The target is the RNA recognition motif (RRM) domain of human negative elongation factor E, part of a complex that pauses RNA polymerase II. The site is the face of its β-sheet, with the neighbouring loops and helical segments.

Target sequence: NTLYVYGEDMTPTLLRGAFSPFGNIIDLSMDPPRNCAFVTYEKMESADQAVAELNGTQVESVQLKVNIARK

The binder is an antibody Fv, with each chain numbered sequentially rather than by an antibody scheme.

Starting design: VH: EVQLLQSGAELVRPGALVKLSCKASGFTITDYAIHWVKQRPEQGLEWFGWIDPLYDFTIYDPKFQGKASITADTSSNTAYLQLSSLTSEDTAVYYCAGKDFDKKALVYWGQGTSVTVSS VL: DVLMTQTPLSLPVSLGDQASISCRSSQSLVSPSGEQRLEWYLQKPGQSPKLLIYKVSNRFSGVPDRFSGSGSGTDFTLKISRVEAEDLGVYYCFQDFFGPPTFGGGTKLEIK

Co-folded model of the target and the binder:
Amino acid sequence: NTLYVYGEDMTPTLLRGAFSPFGNIIDLSMDPPRNCAFVTYEKMESADQAVAELNGTQVESVQLKVNIARK
Amino acid sequence: EVQLLQSGAELVRPGALVKLSCKASGFTITDYAIHWVKQRPEQGLEWFGWIDPLYDFTIYDPKFQGKASITADTSSNTAYLQLSSLTSEDTAVYYCAGKDFDKKALVYWGQGTSVTVSS
Amino acid sequence: DVLMTQTPLSLPVSLGDQASISCRSSQSLVSPSGEQRLEWYLQKPGQSPKLLIYKVSNRFSGVPDRFSGSGSGTDFTLKISRVEAEDLGVYYCFQDFFGPPTFGGGTKLEIK
Repeated sequence: NTLYVYGEDMTPTLLRGAFSPFGNIIDLSMDPPRNCAFVTYEKMESADQAVAELNGTQVESVQLKVNIARK
Repeated sequence: EVQLLQSGAELVRPGALVKLSCKASGFTITDYAIHWVKQRPEQGLEWFGWIDPLYDFTIYDPKFQGKASITADTSSNTAYLQLSSLTSEDTAVYYCAGKDFDKKALVYWGQGTSVTVSS
Repeated sequence: DVLMTQTPLSLPVSLGDQASISCRSSQSLVSPSGEQRLEWYLQKPGQSPKLLIYKVSNRFSGVPDRFSGSGSGTDFTLKISRVEAEDLGVYYCFQDFFGPPTFGGGTKLEIK
């Protein structure tokens, strides 16, 4: 139920705004040098919905790539 | 010595599958993003995908989705490119390159692997 | 996709001449942070490409100071103040911020 999110110049505010509509976020961590972040939802279905709705979309000038994290 | 060493030339038939390797020496592959670049005979460079081996995350040029599969094995310090359903359009030299996360540029290049698709 | 157009396609020079290679992008390369990621690579005959310039104007380690990069927005230039024989090859510009990373078509530097 953790997502890997890739996007250039992402901010915590952008991530919370874009990902909050799909469910309760219990953890958010960023690796800015790698232009990536990890968003963990309380529920797995929230993660699945977020991937479906956000992968390949542009949010506030940031093109997002979103997948279920493998690590 | 820092290098990316790619596997040897491949002569294959149409419809075949080939898997190319790109082994890092002198650095840990998880410290870089590994990019793959295609160069057809007498033509320019074409980027088609990359992998972040630390997070096992890949991005492909949509034109290569389904054609290319990029993976990495951190225990062997090696990235791989698998090309499927080969046609004459896939005849090219394939380069791997390491992207520095600071400079955000391709600072290391492998020597390239020639793939020839011949009927 | 961002189209990268290089001119000229072929640039014949005499040794010691100044050479100038242009790269124009189909859209501005200025990111939201103001950074521009435009790179130059040289592919010498029979070799793999090598990084010359990153982030528009920064010379990579070991690159002679006769190479300089400049430009902004959609217009970028690589200059070689005094061409030497080891500078022969094909020069490519490259962007990797907007959409899929894309190379320019290349400029072949050759001796008259």

At the start, heavy CDR-H2 covers target Y4, Y6 and F38, heavy D52 pairs with target R34, and light R37 pairs with target E8. All structures and binding outcomes here are computed, and none has been measured. Each variant is built on and compared with the reference, the leading design at that point.

## Variant 1: heavy 104

What does heavy K104Y do in CDR-H3?

Prediction: The edit is harmless, but no improvement. Lysine only grazes target P33 and N35, whereas tyrosine rests against P33 and hydrogen-bonds to its backbone. Added contact need not raise predicted affinity, and the reference keeps lysine.

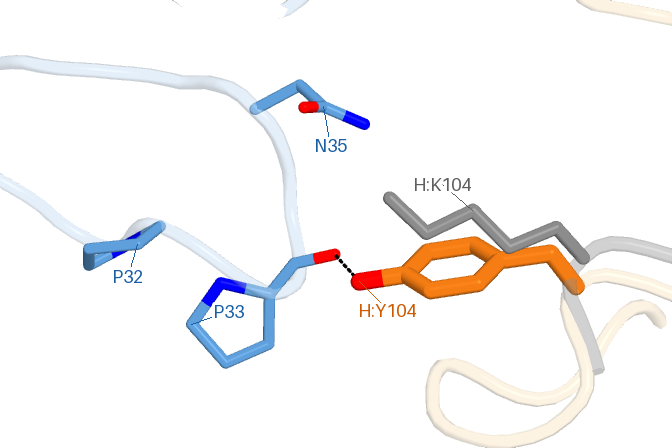
Heavy K104Y near target P32, P33 and N35, with the old side chain gray, the new one orange and target residues blue. Here and below, any dashes link polar atoms that lie close in one sampled model; the description keeps to bonds found in a majority of the models.

## Variant 2: heavy 57

How does heavy F57L fare in CDR-H2?

Prediction: It comes out behind and is dropped. Phenylalanine lies against target Y4 and Y6, while the leucine variant cannot be placed reliably on the target. Leucine may fit this surface less well, but there are no dependable contacts to check.

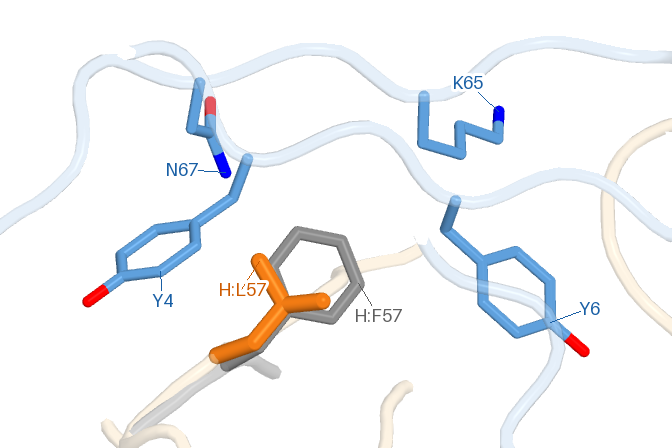
Heavy F57L beside target Y4, Y6, K65 and N67.

## Variant 3: heavy 30, 57 and 104

What follows from heavy T30D, F57Y and K104T together?

Prediction: The combination is expected to hurt. Heavy D30 keeps the backbone hydrogen bond to target R34, which needs no particular side chain. Heavy Y57 stays on target Y4 but trades Y6 for contact and a hydrogen bond with N67. Heavy T104 loses the lysine's faint contacts. No single edit can be blamed, and none is kept.

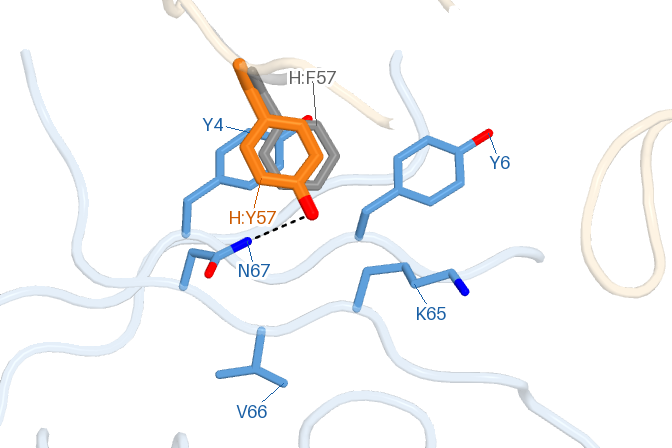
Heavy F57Y with target Y4, Y6, K65, V66 and N67.

## Variant 4: heavy 33 and 54, light 35

How do heavy A33I, heavy L54K and light E35R compare with the reference?

Prediction: They come out ahead, and all three enter the reference. Heavy K54 lies along target R34 as leucine did and adds a salt bridge to target D31, although its charge sits close to that arginine. In CDR-L1, light R35 bridges to target D9, where glutamate made no lasting contact. Heavy I33, like alanine, stays off the target.

Elsewhere, heavy K104 pairs with target E8, light P32 meets target S61, and heavy F57 reaches target N67, while heavy F57 and I59 leave target Y6. Matching the target's acidic residues plausibly helps, though no edit is isolated.

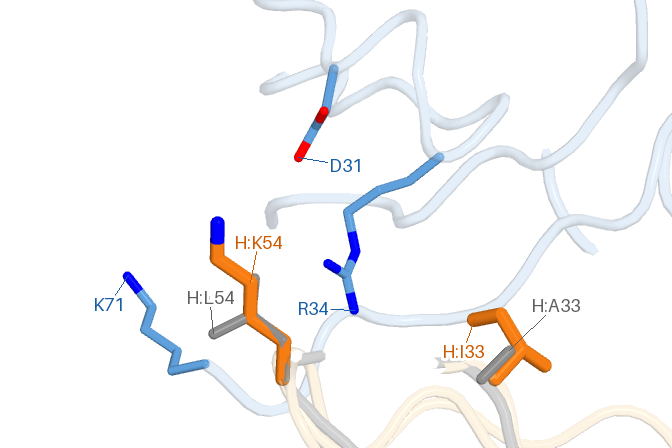
Heavy L54K and A33I with target D31, R34 and K71.

## Variant 5: heavy 52

What is the effect of heavy D52I in CDR-H2?

Prediction: Predicted affinity is far lower, so aspartate stays. It forms a salt bridge with target R34 that isoleucine cannot make, and the variant has no trustworthy bound arrangement. This suggests that the charge pair anchors the loop.

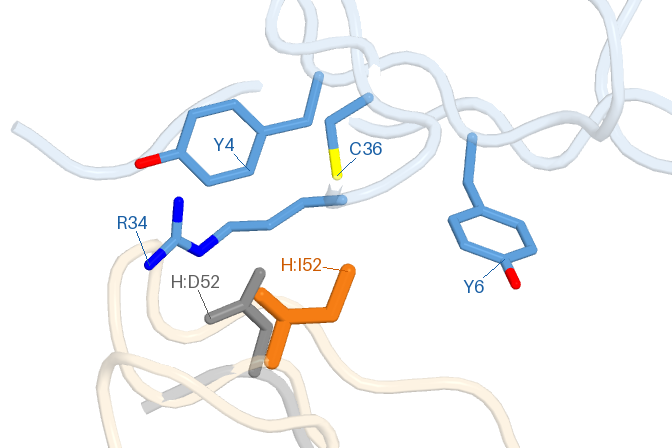
Heavy D52I among target Y4, Y6, R34 and C36.

## Variant 6: heavy 55, light 33 and 100

What happens with heavy Y55A, light S33E and light P100R?

Prediction: The set is predicted to be very harmful and is discarded. Heavy Y55 covers target Y4, C36 and F38 and hydrogen-bonds to D31, a reach alanine lacks. Light S33 hydrogen-bonds to target D9, which could repel a glutamate. Light P100 makes no lasting contact but may shape CDR-L3. The variant's placement is uncertain, so these explanations remain guesses.

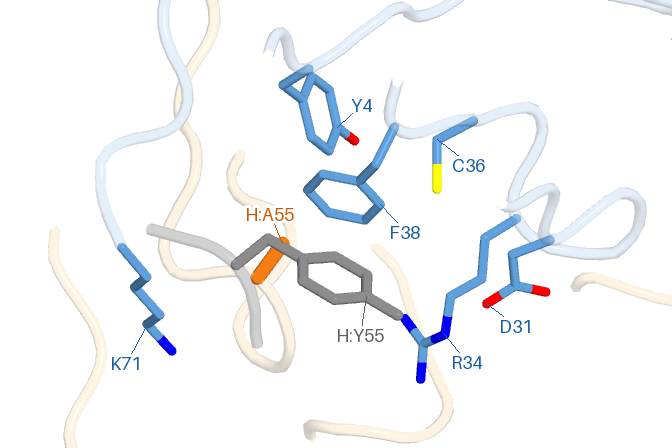
Heavy Y55A with target Y4, D31, R34, C36, F38 and K71.

## Variant 7: heavy 55

How does heavy Y55N fare on its own?

Prediction: It falls behind, and tyrosine is retained. Asparagine still touches target Y4 and F38 but loses C36 and the hydrogen bond to D31. Heavy K54 also loses its bridge to target D31. New contacts from heavy D52 to target Y4 and heavy F101 to target P33 do not compensate. Tyrosine seems suited to spanning both the hydrophobic patch and its acidic edge.

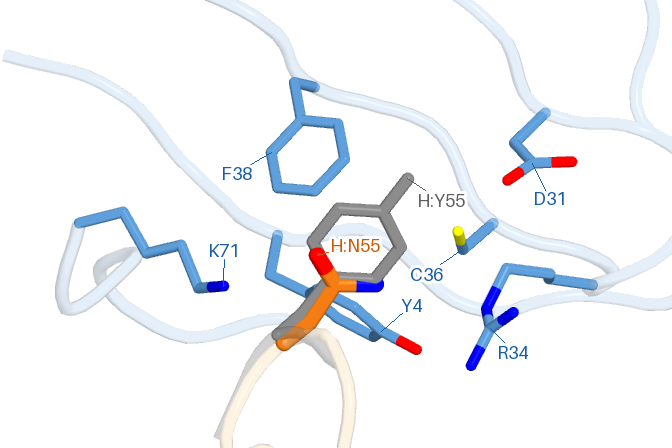
Heavy Y55N with target Y4, D31, R34, C36, F38 and K71.

## Variant 8: light 97

What does light F97L do in CDR-L3?

Prediction: It is expected to help, and joins the reference. Both side chains lie against target E8. The gains appear elsewhere, as light P32 reaches target D9 and V62 and heavy F101 meets target P33. The smaller residue may let nearby loops settle closer, though its own contacts do not explain the result.

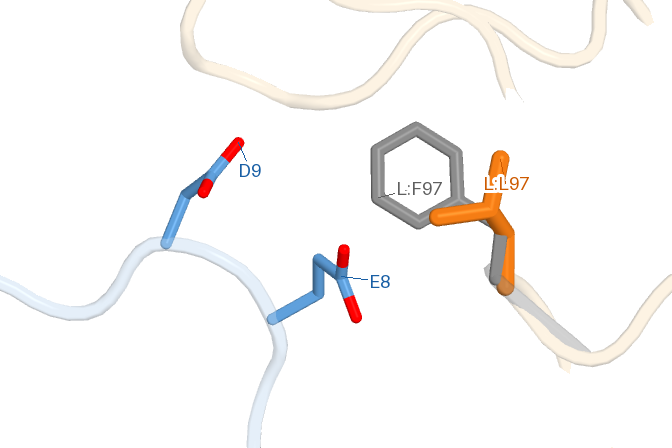
Light F97L beside target E8 and D9.

## Variant 9: heavy 55, light 32, 35 and 98

What comes of heavy Y55S with light P32K, R35T and F98E?

Prediction: This variant comes out far behind and is set aside. Light K32 gains a salt bridge to target E60, and light E98 a hydrogen bond to target Q58. However, heavy S55 retains only target Y4, light T35 gives up the bridge to target D9, and heavy K54 loses its bridge to target D31. The pattern echoes heavy Y55N, but the other edits may contribute.

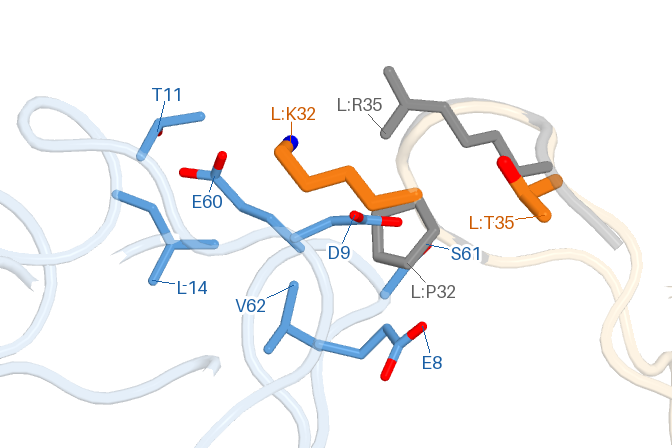
Light P32K and R35T with target E8, D9, T11, L14, E60, S61 and V62.

## Variant 10: light 98

How does light F98W change things in CDR-L3?

Prediction: Predicted affinity is higher, and the reference takes tryptophan. Phenylalanine only brushes target S61 and Q63, whereas tryptophan sits against Q63. Heavy Y55 also gains contact with target R34. The larger ring probably fills space that phenylalanine leaves open.

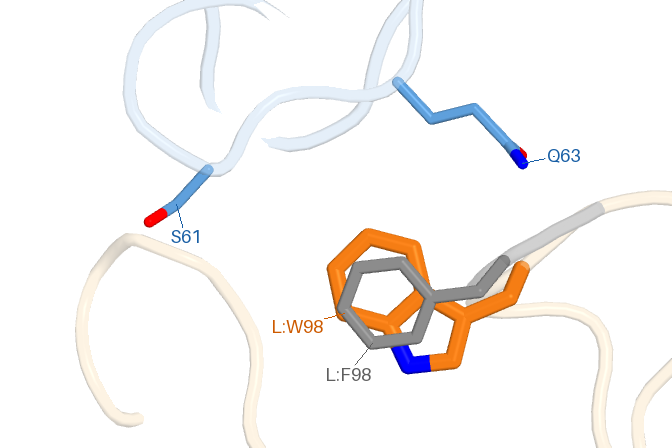
Light F98W next to target S61 and Q63.

## Variant 11: heavy 59 and 101, light 33

What do heavy I59W, heavy F101E and light S33N do together?

Prediction: They are expected to hurt badly, and none is kept. Heavy W59 retains target K65 but loses Y6. Heavy E101 exchanges the ring's contacts with target P33 and R34 for hydrogen bonds to Y6 and N35, bringing its negative charge near target E8. Light N33 shifts from target D9 to S61. The heavy K104 bridge to target E8 and the light S31 hydrogen bond to target D9 also vanish. Disturbing this acidic loop is a plausible cause, though the edits cannot be separated.

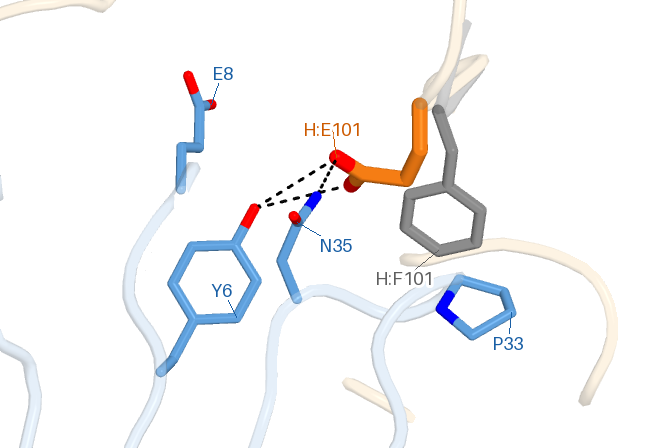
Heavy F101E with target Y6, E8, P33 and N35, the old binder overlaid on the new pose.

## Variant 12: heavy 99

What is the outcome of heavy K99Y in CDR-H3?

Prediction: It is harmful in this setting, so the reference is unchanged. Lysine just grazes target Y6, and tyrosine makes no persistent contact. Heavy K104 loses its salt bridge to target E8, suggesting an indirect effect that depends on the surrounding residues.

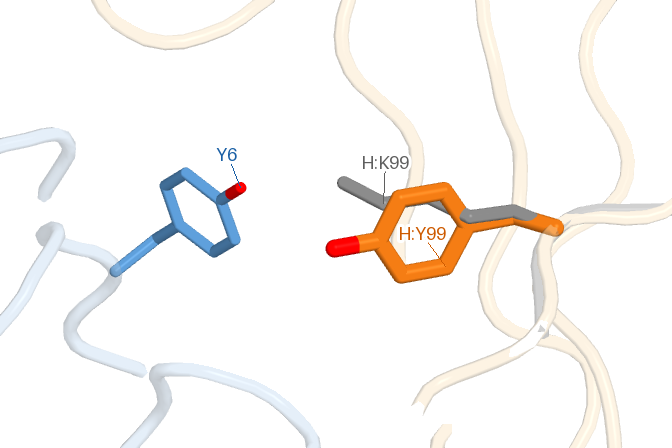
Heavy K99Y near target Y6.

## Variant 13: heavy 33, 50, 57 and 101

How do heavy I33Y, W50V, F57M and F101D fare as a group?

Prediction: Predicted affinity is much lower, and the group is dropped. Heavy Y33 hydrogen-bonds to the backbone of target R34, heavy D101 forms a salt bridge with that arginine, and heavy M57 adds target A69 to Y4 and N67. But heavy V50 loses tryptophan's contact with target Y6, heavy 101 leaves target P33, and heavy K104 no longer pairs with target E8. The new polar bonds may be a poor exchange for aromatic surface.

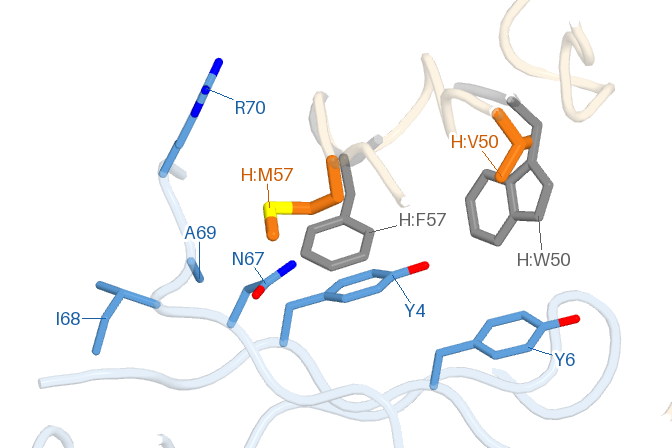
Heavy F57M and W50V with target Y4, Y6, N67, I68, A69 and R70.

## Variant 14: heavy 33

What does heavy I33L do in CDR-H1?

Prediction: The edit is about neutral, and isoleucine stays. Isoleucine only skims target R34, and leucine holds no regular contact, so little seems to be at stake between these similar side chains.

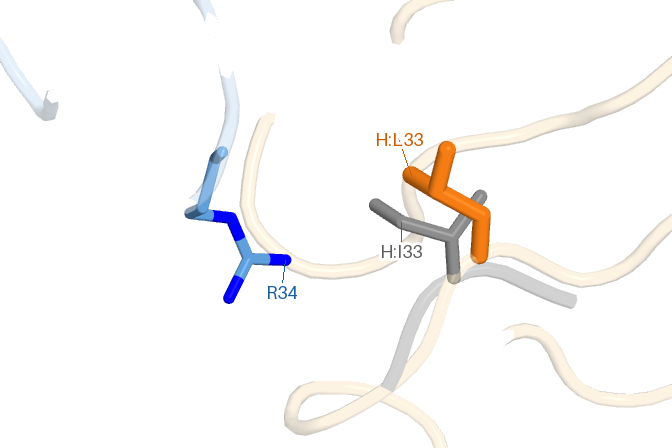
Heavy I33L near target R34.

## Variant 15: heavy 57, 58 and 99, light 32

What results from heavy F57V, T58S and K99Y with light P32K?

Prediction: The variant comes out ahead and becomes the reference. Heavy V57 keeps target Y4 and trades N67 for A69, while heavy S58 makes a new backbone hydrogen bond to target N67. Heavy W50 spreads onto target Y4 and K65, and heavy I33 reaches target Y6. Heavy Y99 only grazes target Y6, and light K32 keeps target D9 and S61 but loses V62. Heavy Y55 leaves target R34, and heavy F101 leaves target P33.

CDR-H2 may seat better on the sheet, but no edit earns the credit alone. Heavy K99Y is predicted to hurt by itself, so it is either tolerated here or outweighed.

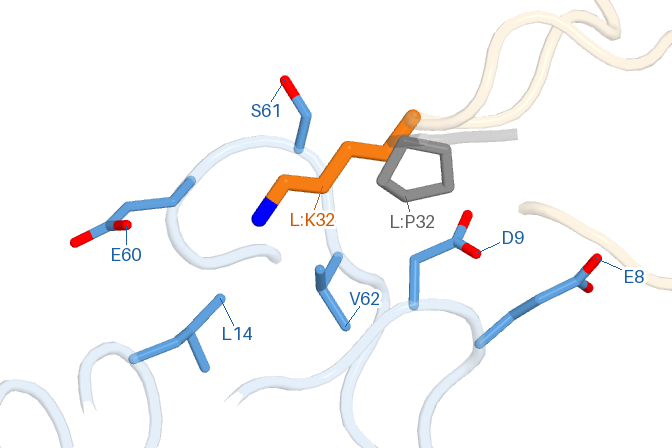
Light P32K with target E8, D9, L14, E60, S61 and V62.

## What the target wants

Variant 15 is the best design overall, far ahead of the start in the prediction and with a confidently modelled interface. It carries heavy A33I, L54K, F57V, T58S and K99Y, and light P32K, E35R, F97L and F98W.

Final design: VH: EVQLLQSGAELVRPGALVKLSCKASGFTITDYIIHWVKQRPEQGLEWFGWIDPKYDVSIYDPKFQGKASITADTSSNTAYLQLSSLTSEDTAVYYCAGYDFDKKALVYWGQGTSVTVSS VL: DVLMTQTPLSLPVSLGDQASISCRSSQSLVSKSGRQRLEWYLQKPGQSPKLLIYKVSNRFSGVPDRFSGSGSGTDFTLKISRVEAEDLGVYYCFQDLWGPPTFGGGTKLEIK

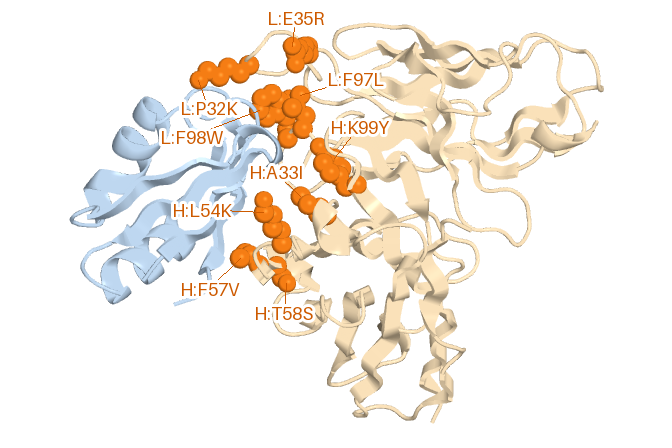
The whole final complex, with the target pale blue, the binder pale orange and side chains that differ from the start as orange spheres.

The predictions favor a CDR-H2 that covers the target's aromatic sheet while matching the charges beside it. Single edits support aspartate at heavy 52 for target R34, and tyrosine at heavy 55 for target Y4, C36, F38 and D31. They also favor leucine at light 97, by target E8, and tryptophan at light 98, against target Q63.

Combined edits give weaker support to the rings of heavy W50 and F101, and to positive charges at heavy 54 and light 35, facing target D31 and D9. Light R37 pairs with target E8 in both the starting and final designs, but is never varied. Heavy 57 depends on context: leucine alone falls behind, yet valine belongs to the best design.

The predictions argue against removing the heavy 52 charge or shrinking heavy 55, and suggest caution with acidic residues near target E8 and D9. They give no reason to trade established aromatic contacts for extra hydrogen bonds or salt bridges.